# A Helical Minibinder Against DesR: Reading the Interface One Mutation at a Time

The binder covers a surface of the transcriptional regulatory protein DesR where a largely hydrophobic helix meets loops bearing prolines and charged side chains. The binder's third helix lies across this patch, while its first helix covers one flank. All structures and outcomes described here come from computation, and none has been measured in the laboratory.

Target sequence: MIRVLLADDQALVRGALASMLRIEPDIDVVAEVGSGTEVLDAAKRTSPDIALLDVQMPGLDGLAVAAQLRHALPDCRAVICTTFSRPGYLSRAMSAGAAGYVVKDSPPEQLVNAIRRVHSGLRFIDPALAAESLANGASPLTDREADVLRATADGGTVADIAKIVGLTEGTVRNHLSSAIGKTQARTRAEAARLAETNGWL

Starting 72-residue binder: SDKAFVRREAKRILRKARRGFRDPNELVREVNRDIRYLSRRLPRNPELLKSAIGYAIFFYMTRLEIMEREAA

This is the structural model for those sequences.
């Protein structure tokens, strides 16, 4: 039996996923949660083999949850199942420790294959997303450049951003200048938007 | 088999959902149409019917989320 925890903030979708997976004789849905902040505690209680995670959830997003699970419960393998098909998300999901990545509007057998292959110790990546990720390349941004651009989305001055990310204003300016150049943007707002559209944030 | 039918219908519904909907009312009508169809075709297998309805709800709601994101 492959023990699966489902995390998706839409209750109807989460229930539908559970009903879908029950057709498979080797899969057992042992927990369902509606927010990223509930995943770790539920996983500690139910000891799932697989955490099936949506990316967009209140509290912690699915990539942040995958990173938590890798650190705290390494025997629980994360599979991302999401509507996000942005090119950079595959690289970020792999870096966070996800073992699988499936887009929700994939053929129905893709999700079941992802669960079974990841449970057997393999990785599963949607072939279309793998090809698209190679074509568009990995994020050109360093982790600090991405942090600074995320803080730009909140608005404010360089001083505001520096406080948010815990850096000096001079260092923030350097990261902004580098990020603007790497995204070929004209402004920090454009750089943040381009990075978000490409899934680098 | 009934499982093979459910898997084939999941693929058909996915393709229909990918075409999109003009509005949420059209989506609701298509969901209800597929539920009635699936109910007629799986009259003696309530657990597989639940799974088939699960696929329908999942793909239609996924398409609605994509459309809402694209409109934002």
């Amino acid at each position: 039996m492959i023990r699966v925890l489902l995390a998706d903030d839409q209750a109807l979708v989460r229930g539908a996923l559970a009903s879908m997976l029950r057709i498979e004789p080797d899969i057992d849905v042992v927990a369902e949660v509606g927010s990223g902040t509930e995943v770790l505690d539920a996983a500690k209680r139910t000891s799932p083999d697989i955490a099936l995670l949506d990316v967009q959830m209140p509290g912690l997003d699915g990539l942040a949850v995958a990173a938590q699970l890798r650190h705290a419960l390494p025997d629980c393998r994360a599979v991302i199942c999401t509507t996000f098909s942005r090119p950079g998300y595959l690289s970020r999901a792999m870096s966070a420790g996800a073992a699988g990545y499936v887009v929700k509007d994939s053929p129905p057998e893709q999700l079941v294959n992802a669960i079974r292959r990841v449970h057997s110790g393999l990785r599963f990546i949607d072939p279309a997303l793998a090809a698209e990720s190679l074509a568009n390349g990995a994020s050109p941004l360093t982790d600090r450049e991405a942090d600074v651009l995320r803080a730009t989305a909140d608005g404010g001055t360089v001083a505001d951003i520096a406080k948010i990310v815990g850096l000096t204003e001079g260092t923030v300016r350097n990261h902004l200048s580098s990020a603007i150049g790497k995204t070929q943007a004209r402004t920090r707002a454009e750089a943040a938007r381009l990075a978000e559209t490409n899934g680098w944030l | 088999s009934d499982k093979a039918f459910v898997r084939r219908e999941a693929k058909r519904i996915l393709r229909k959902a990918r075409r999109g909907f003009r509005d949420p009312n059209e989506l609701v009508r298509e969901v209800n149409r597929d539920i009635r169809y699936l109910s007629r075709r799986l009259p003696r297998n309530p657990e597989l019917l639940k799974s088939a309805i699960g696929y329908a709800i999942f793909f239609y709601m996924t398409r609605l989320e994509i459309m809402e994101r694209e409109a934002a």

Each candidate adds one mutation to the template, meaning the best design so far, and is compared with it.

## 1. F58K

Binder Phe58, in the third helix, rests against target Val13, Leu17, Met20 and Lys104. The binder with F58K is predicted to bind far less avidly than the template, which is kept. No reliable bound arrangement emerges, probably because a charge replaces an aromatic ring in hydrophobic surroundings.

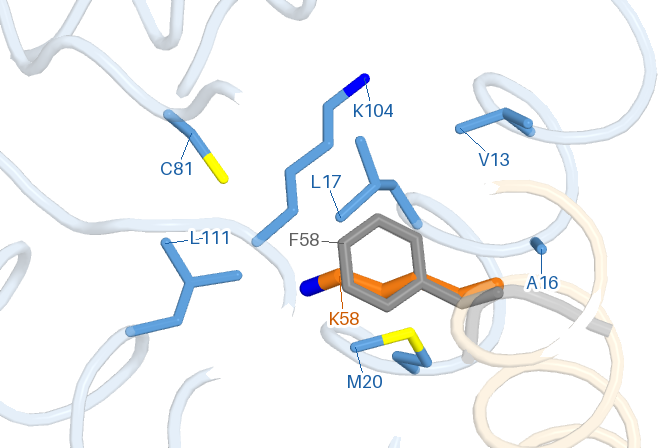
F58K is laid onto the template's pose near target Val13, Leu17, Met20 and Lys104, with the old side chain gray, the new one orange and target residues blue. Here and below, any dashes link polar atoms that lie close in one sampled model; the text counts only contacts that most of the models share.

## 2. K11R

In the first helix, binder Lys11 touches target Pro108 and forms a salt bridge with Glu109. The K11R variant is expected to be about as good a binder as the template and is not adopted. Arginine preserves both contacts, suggesting that either cation serves, and binder Glu65 gains a hydrogen bond to target Thr83.

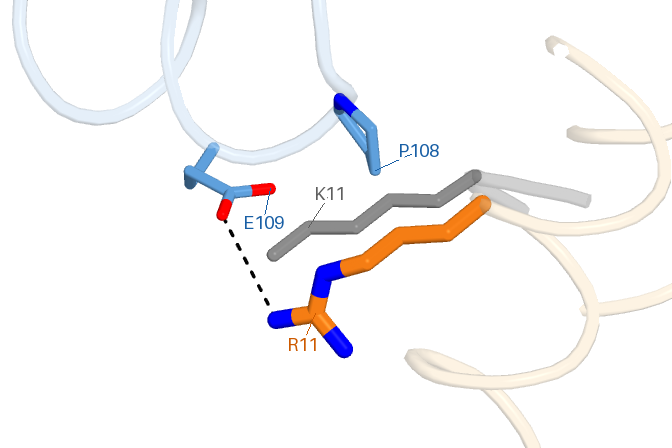
K11R is shown beside target Pro108 and Glu109.

## 3. I66K

Binder Ile66, late in the third helix, lies against target Thr83. I66K gives a predicted affinity that is essentially conserved, so the template stands. Lysine reaches target Thr83 and Phe84 and pairs with Asp105. Among its binder neighbours, Glu65 gains a hydrogen bond to Thr83, Arg69 loses one, and Thr62 leaves Asp105, so gains and losses may cancel.

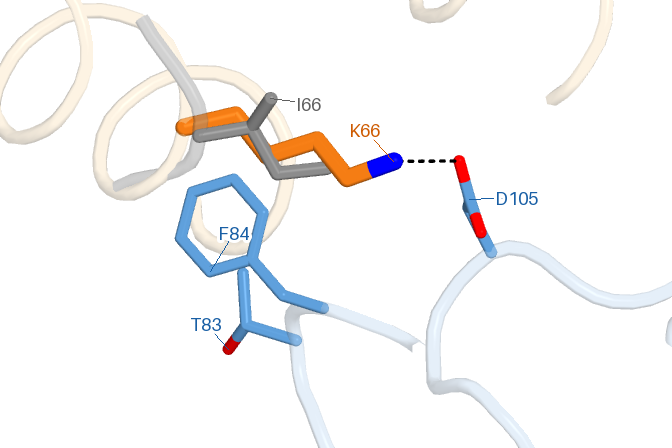
I66K is shown with target Thr83, Phe84 and Asp105.

## 4. T62Y

Binder Thr62, a turn beyond Phe58, meets target Lys104 and Asp105. With T62Y, computed binding is sharply down, and threonine stays. The complex cannot be modelled with confidence; the ring is plausibly too large for the space available.

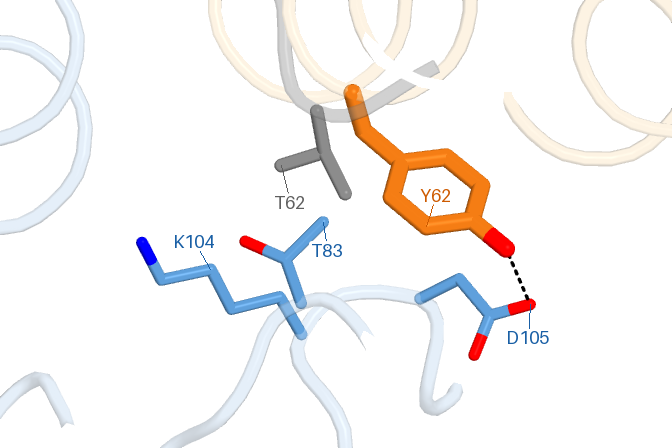
T62Y appears alongside target Thr83, Lys104 and Asp105.

## 5. F59L

From the third helix, binder Phe59 contacts target Pro108. The F59L variant's modelled binding falls far short of the template's, and the mutation is dropped. No dependable placement is found. Leucine is also hydrophobic, so the ring's size or flat face may be what matters, either against the proline or within the binder.

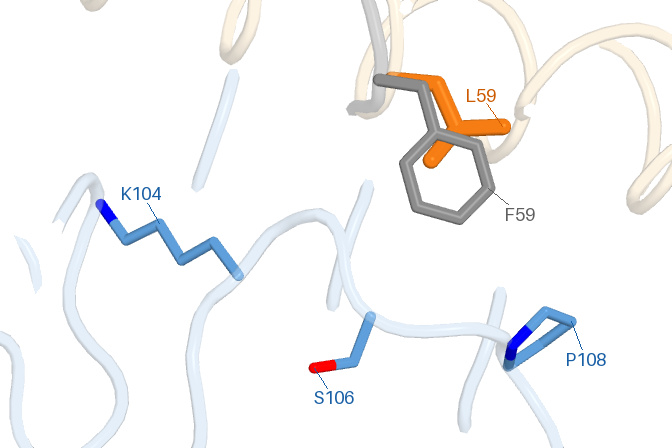
F59L is drawn with target Lys104, Ser106 and Pro108.

## 6. A10W

Binder Ala10 approaches the same target proline from the first helix. With A10W, the binder is expected to bind much less avidly, and alanine is retained. The variant has no convincing docked structure, consistent with a gap that admits a methyl group but not an indole.

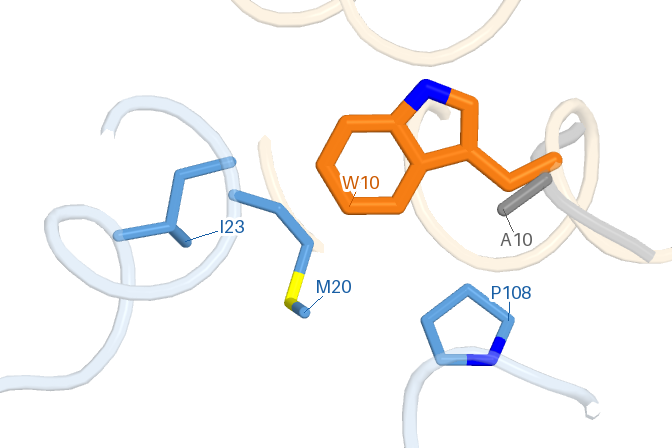
A10W is shown among target Met20, Ile23 and Pro108.

## 7. K50E

Binder Lys50, in the third helix, only grazes target Ser19. Versus the template, the K50E variant is predicted to be the stronger binder, and it becomes the new template. Glutamate contacts and hydrogen-bonds to Ser19 and forms a salt bridge with target Arg22, although binder Arg69 loses its hydrogen bond to target Gln56. Reversing the charge probably turns repulsion from Arg22 into attraction.

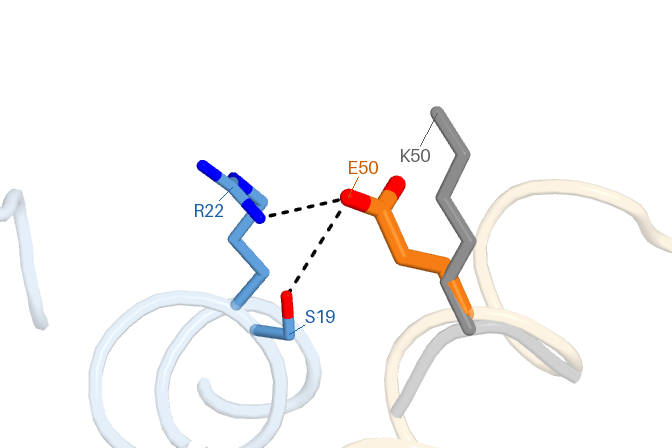
K50E is shown with target Ser19 and Arg22.

## 8. F58Y

Binder Phe58 still sits among target Val13, Leu17, Met20 and Lys104. F58Y gives a computed affinity that is compromised, and it is not carried forward. Tyrosine keeps these contacts and hydrogen-bonds to the Lys104 backbone, while binder Glu65 gains a salt bridge to that lysine. Burying the hydroxyl may cost more than these bonds repay; as with lysine, polarity seems unwelcome here.

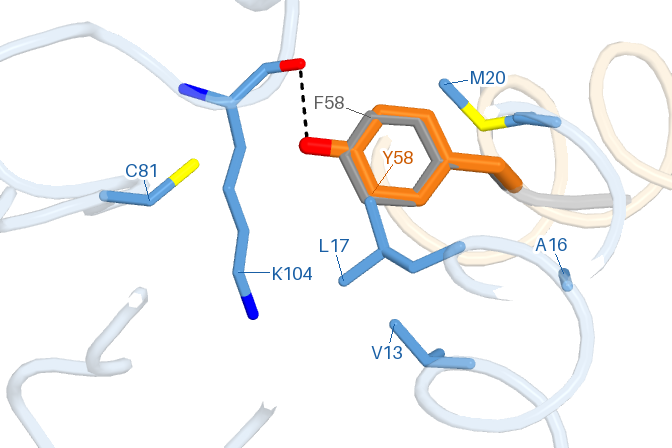
F58Y appears among target Val13, Leu17, Met20 and Lys104.

## 9. S51R

Binder Ser51, in the third helix, hydrogen-bonds to the backbone of target Ser19. For S51R, predicted binding is steeply down, leaving the template unchanged. There is no trustworthy complex to inspect, but such a close approach to the target helix probably leaves no room for arginine, whose charge may also repel target Arg22.

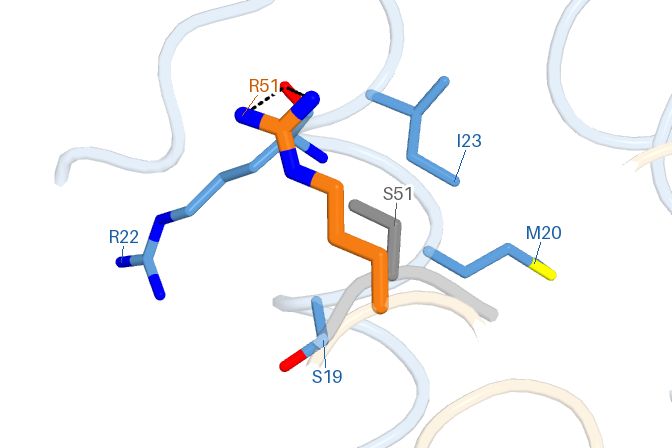
S51R is drawn beside target Ser19, Met20, Arg22 and Ile23.

## 10. Y55F

One turn along, binder Tyr55 spans target Met20 and Pro108. The Y55F variant underperforms the template in modelled binding, so tyrosine remains. Phenylalanine keeps both contacts and adds target Ile23, but binder Lys3 and Lys11 lose touch with Ile23 and Pro108, respectively, and binder Arg69 switches its hydrogen bond from target Thr83 to Gln56. The hydroxyl may help seat the first helix, though no direct contact establishes this.

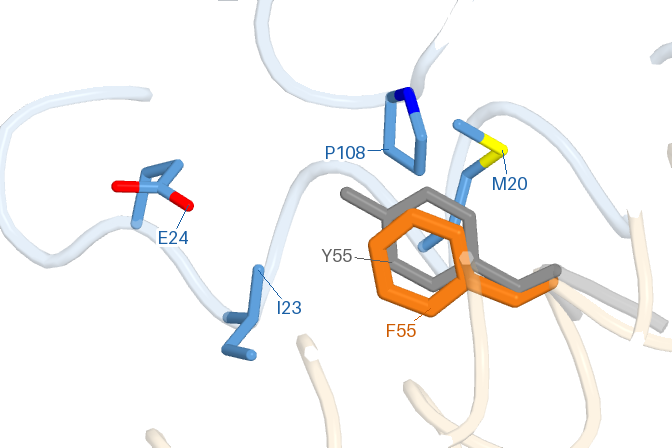
Y55F is shown with target Met20, Ile23, Glu24 and Pro108.

## 11. L14Y

Binder Leu14, in the first helix, lies along target Asp105, Ser106 and Pro107. The binder with L14Y is predicted to bind far more avidly, and the template now carries K50E+L14Y. Tyrosine covers target Ser106, Pro107 and Pro108. Aromatic rings pair well with proline, and reaching both prolines plausibly accounts for the gain.

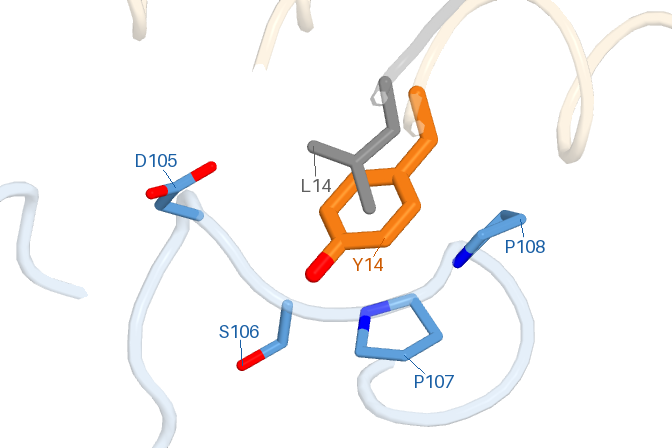
L14Y is shown against target Asp105, Ser106, Pro107 and Pro108.

## 12. R18H

A turn further on, binder Arg18 forms a salt bridge with target Asp105 and hydrogen-bonds to its backbone. The R18H variant is modelled as a roughly equal binder and is set aside. Histidine also hydrogen-bonds to Asp105, and binder Ile66 gains contact with target Phe84, so the salt bridge appears replaceable.

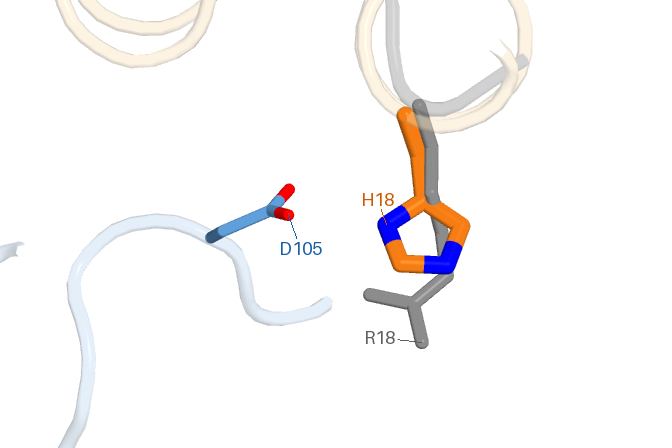
R18H is drawn next to target Asp105.

## 13. S51A

Binder Ser51 retains its hydrogen bond to the target's Ser19 backbone. S51A gives a predicted affinity that is improved, and it joins the template. Alanine settles against target Ile23, while binder Lys3 and Val6 lose their packing there and Glu50 loses its hydrogen bond to Ser19. Taken with S51R, this suggests that a small nonpolar group suits the site better than a hydrogen-bond donor.

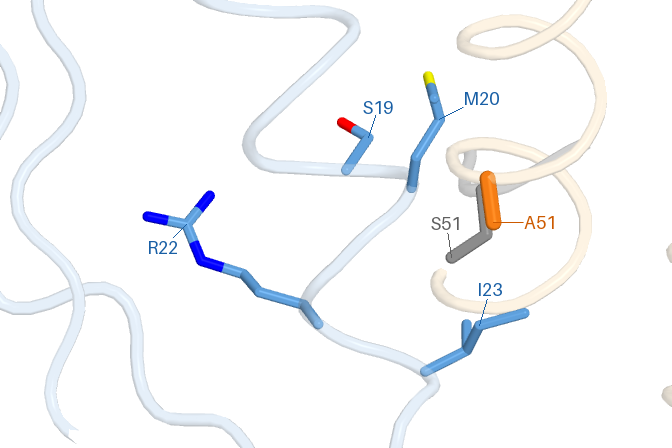
S51A appears with target Ser19, Met20, Arg22 and Ile23.

## 14. K11Y

In the current template, binder Lys11 touches only target Pro108. With K11Y, computed binding is about flat, and lysine stays. Tyrosine contacts target Pro107, Pro108 and Glu109 and hydrogen-bonds to the last. The contacts do not explain why this broader coverage brings no benefit.

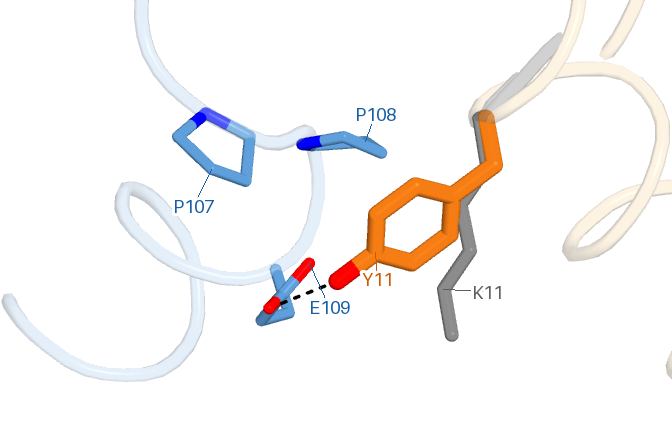
K11Y is shown beside target Pro107, Pro108 and Glu109.

## 15. R69K

Near the end of the third helix, binder Arg69 leans on target Phe84, close to the like-charged Arg86. The R69K variant's predicted binding parallels that of the template, which is retained. Lysine keeps both the contact and the potential repulsion, which probably explains the similarity.

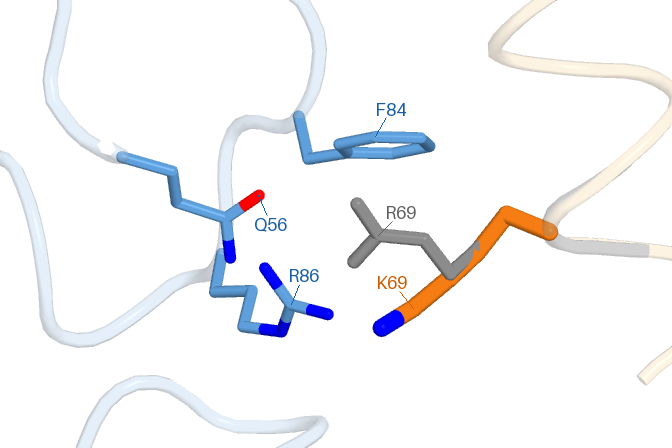
R69K is drawn with target Gln56, Phe84 and Arg86.

## 16. R63K

Binder Arg63, also in the third helix, forms a salt bridge with target Asp105. The binder with R63K is expected to bind about as avidly as the template and does not replace it. Lysine makes no persistent target contact, while binder Arg69 gains a hydrogen bond to target Thr83. The bridge may contribute little, or the new bond may offset its loss.

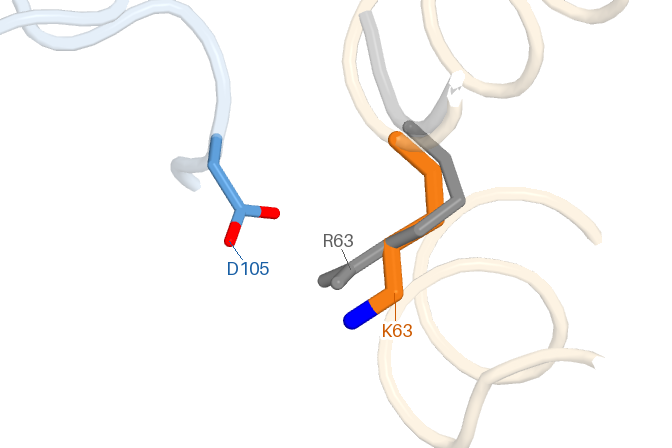
R63K is shown near target Asp105.

## What DesR wants from a binder

The best design is K50E+L14Y+S51A, which has a confidently modelled interface and is predicted to bind far better than the starting binder.

Final sequence: SDKAFVRREAKRIYRKARRGFRDPNELVREVNRDIRYLSRRLPRNPELLEAAIGYAIFFYMTRLEIMEREAA

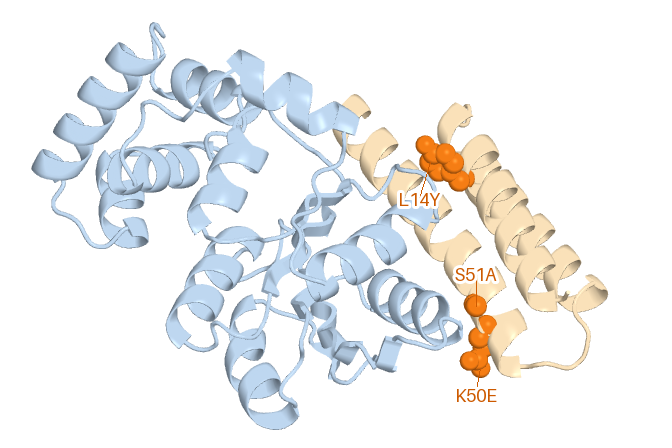
The final complex shows DesR in pale blue and the binder in pale orange, with Tyr14, Glu50 and Ala51 as orange spheres.

The predictions favor an aromatic centre on the binder: phenylalanine at 58 against the target's hydrophobic helix, tyrosine at 55 between target Met20 and Pro108, phenylalanine at 59 on Pro108, and tyrosine at 14 across Pro107 and Pro108. Around these rings, they favor small side chains (alanine at 10 and 51, threonine at 62) and glutamate at 50, near target Arg22.

They disfavor bulk at those small positions, a charge or hydroxyl at 58, and removal of the ring at 59 or the hydroxyl at 55. Binder positions 11, 18, 63, 66 and 69 tolerate the substitutions tried without clear gain. On this surface, side-chain fit appears to be a better guide to predicted binding than added hydrogen bonds or salt bridges.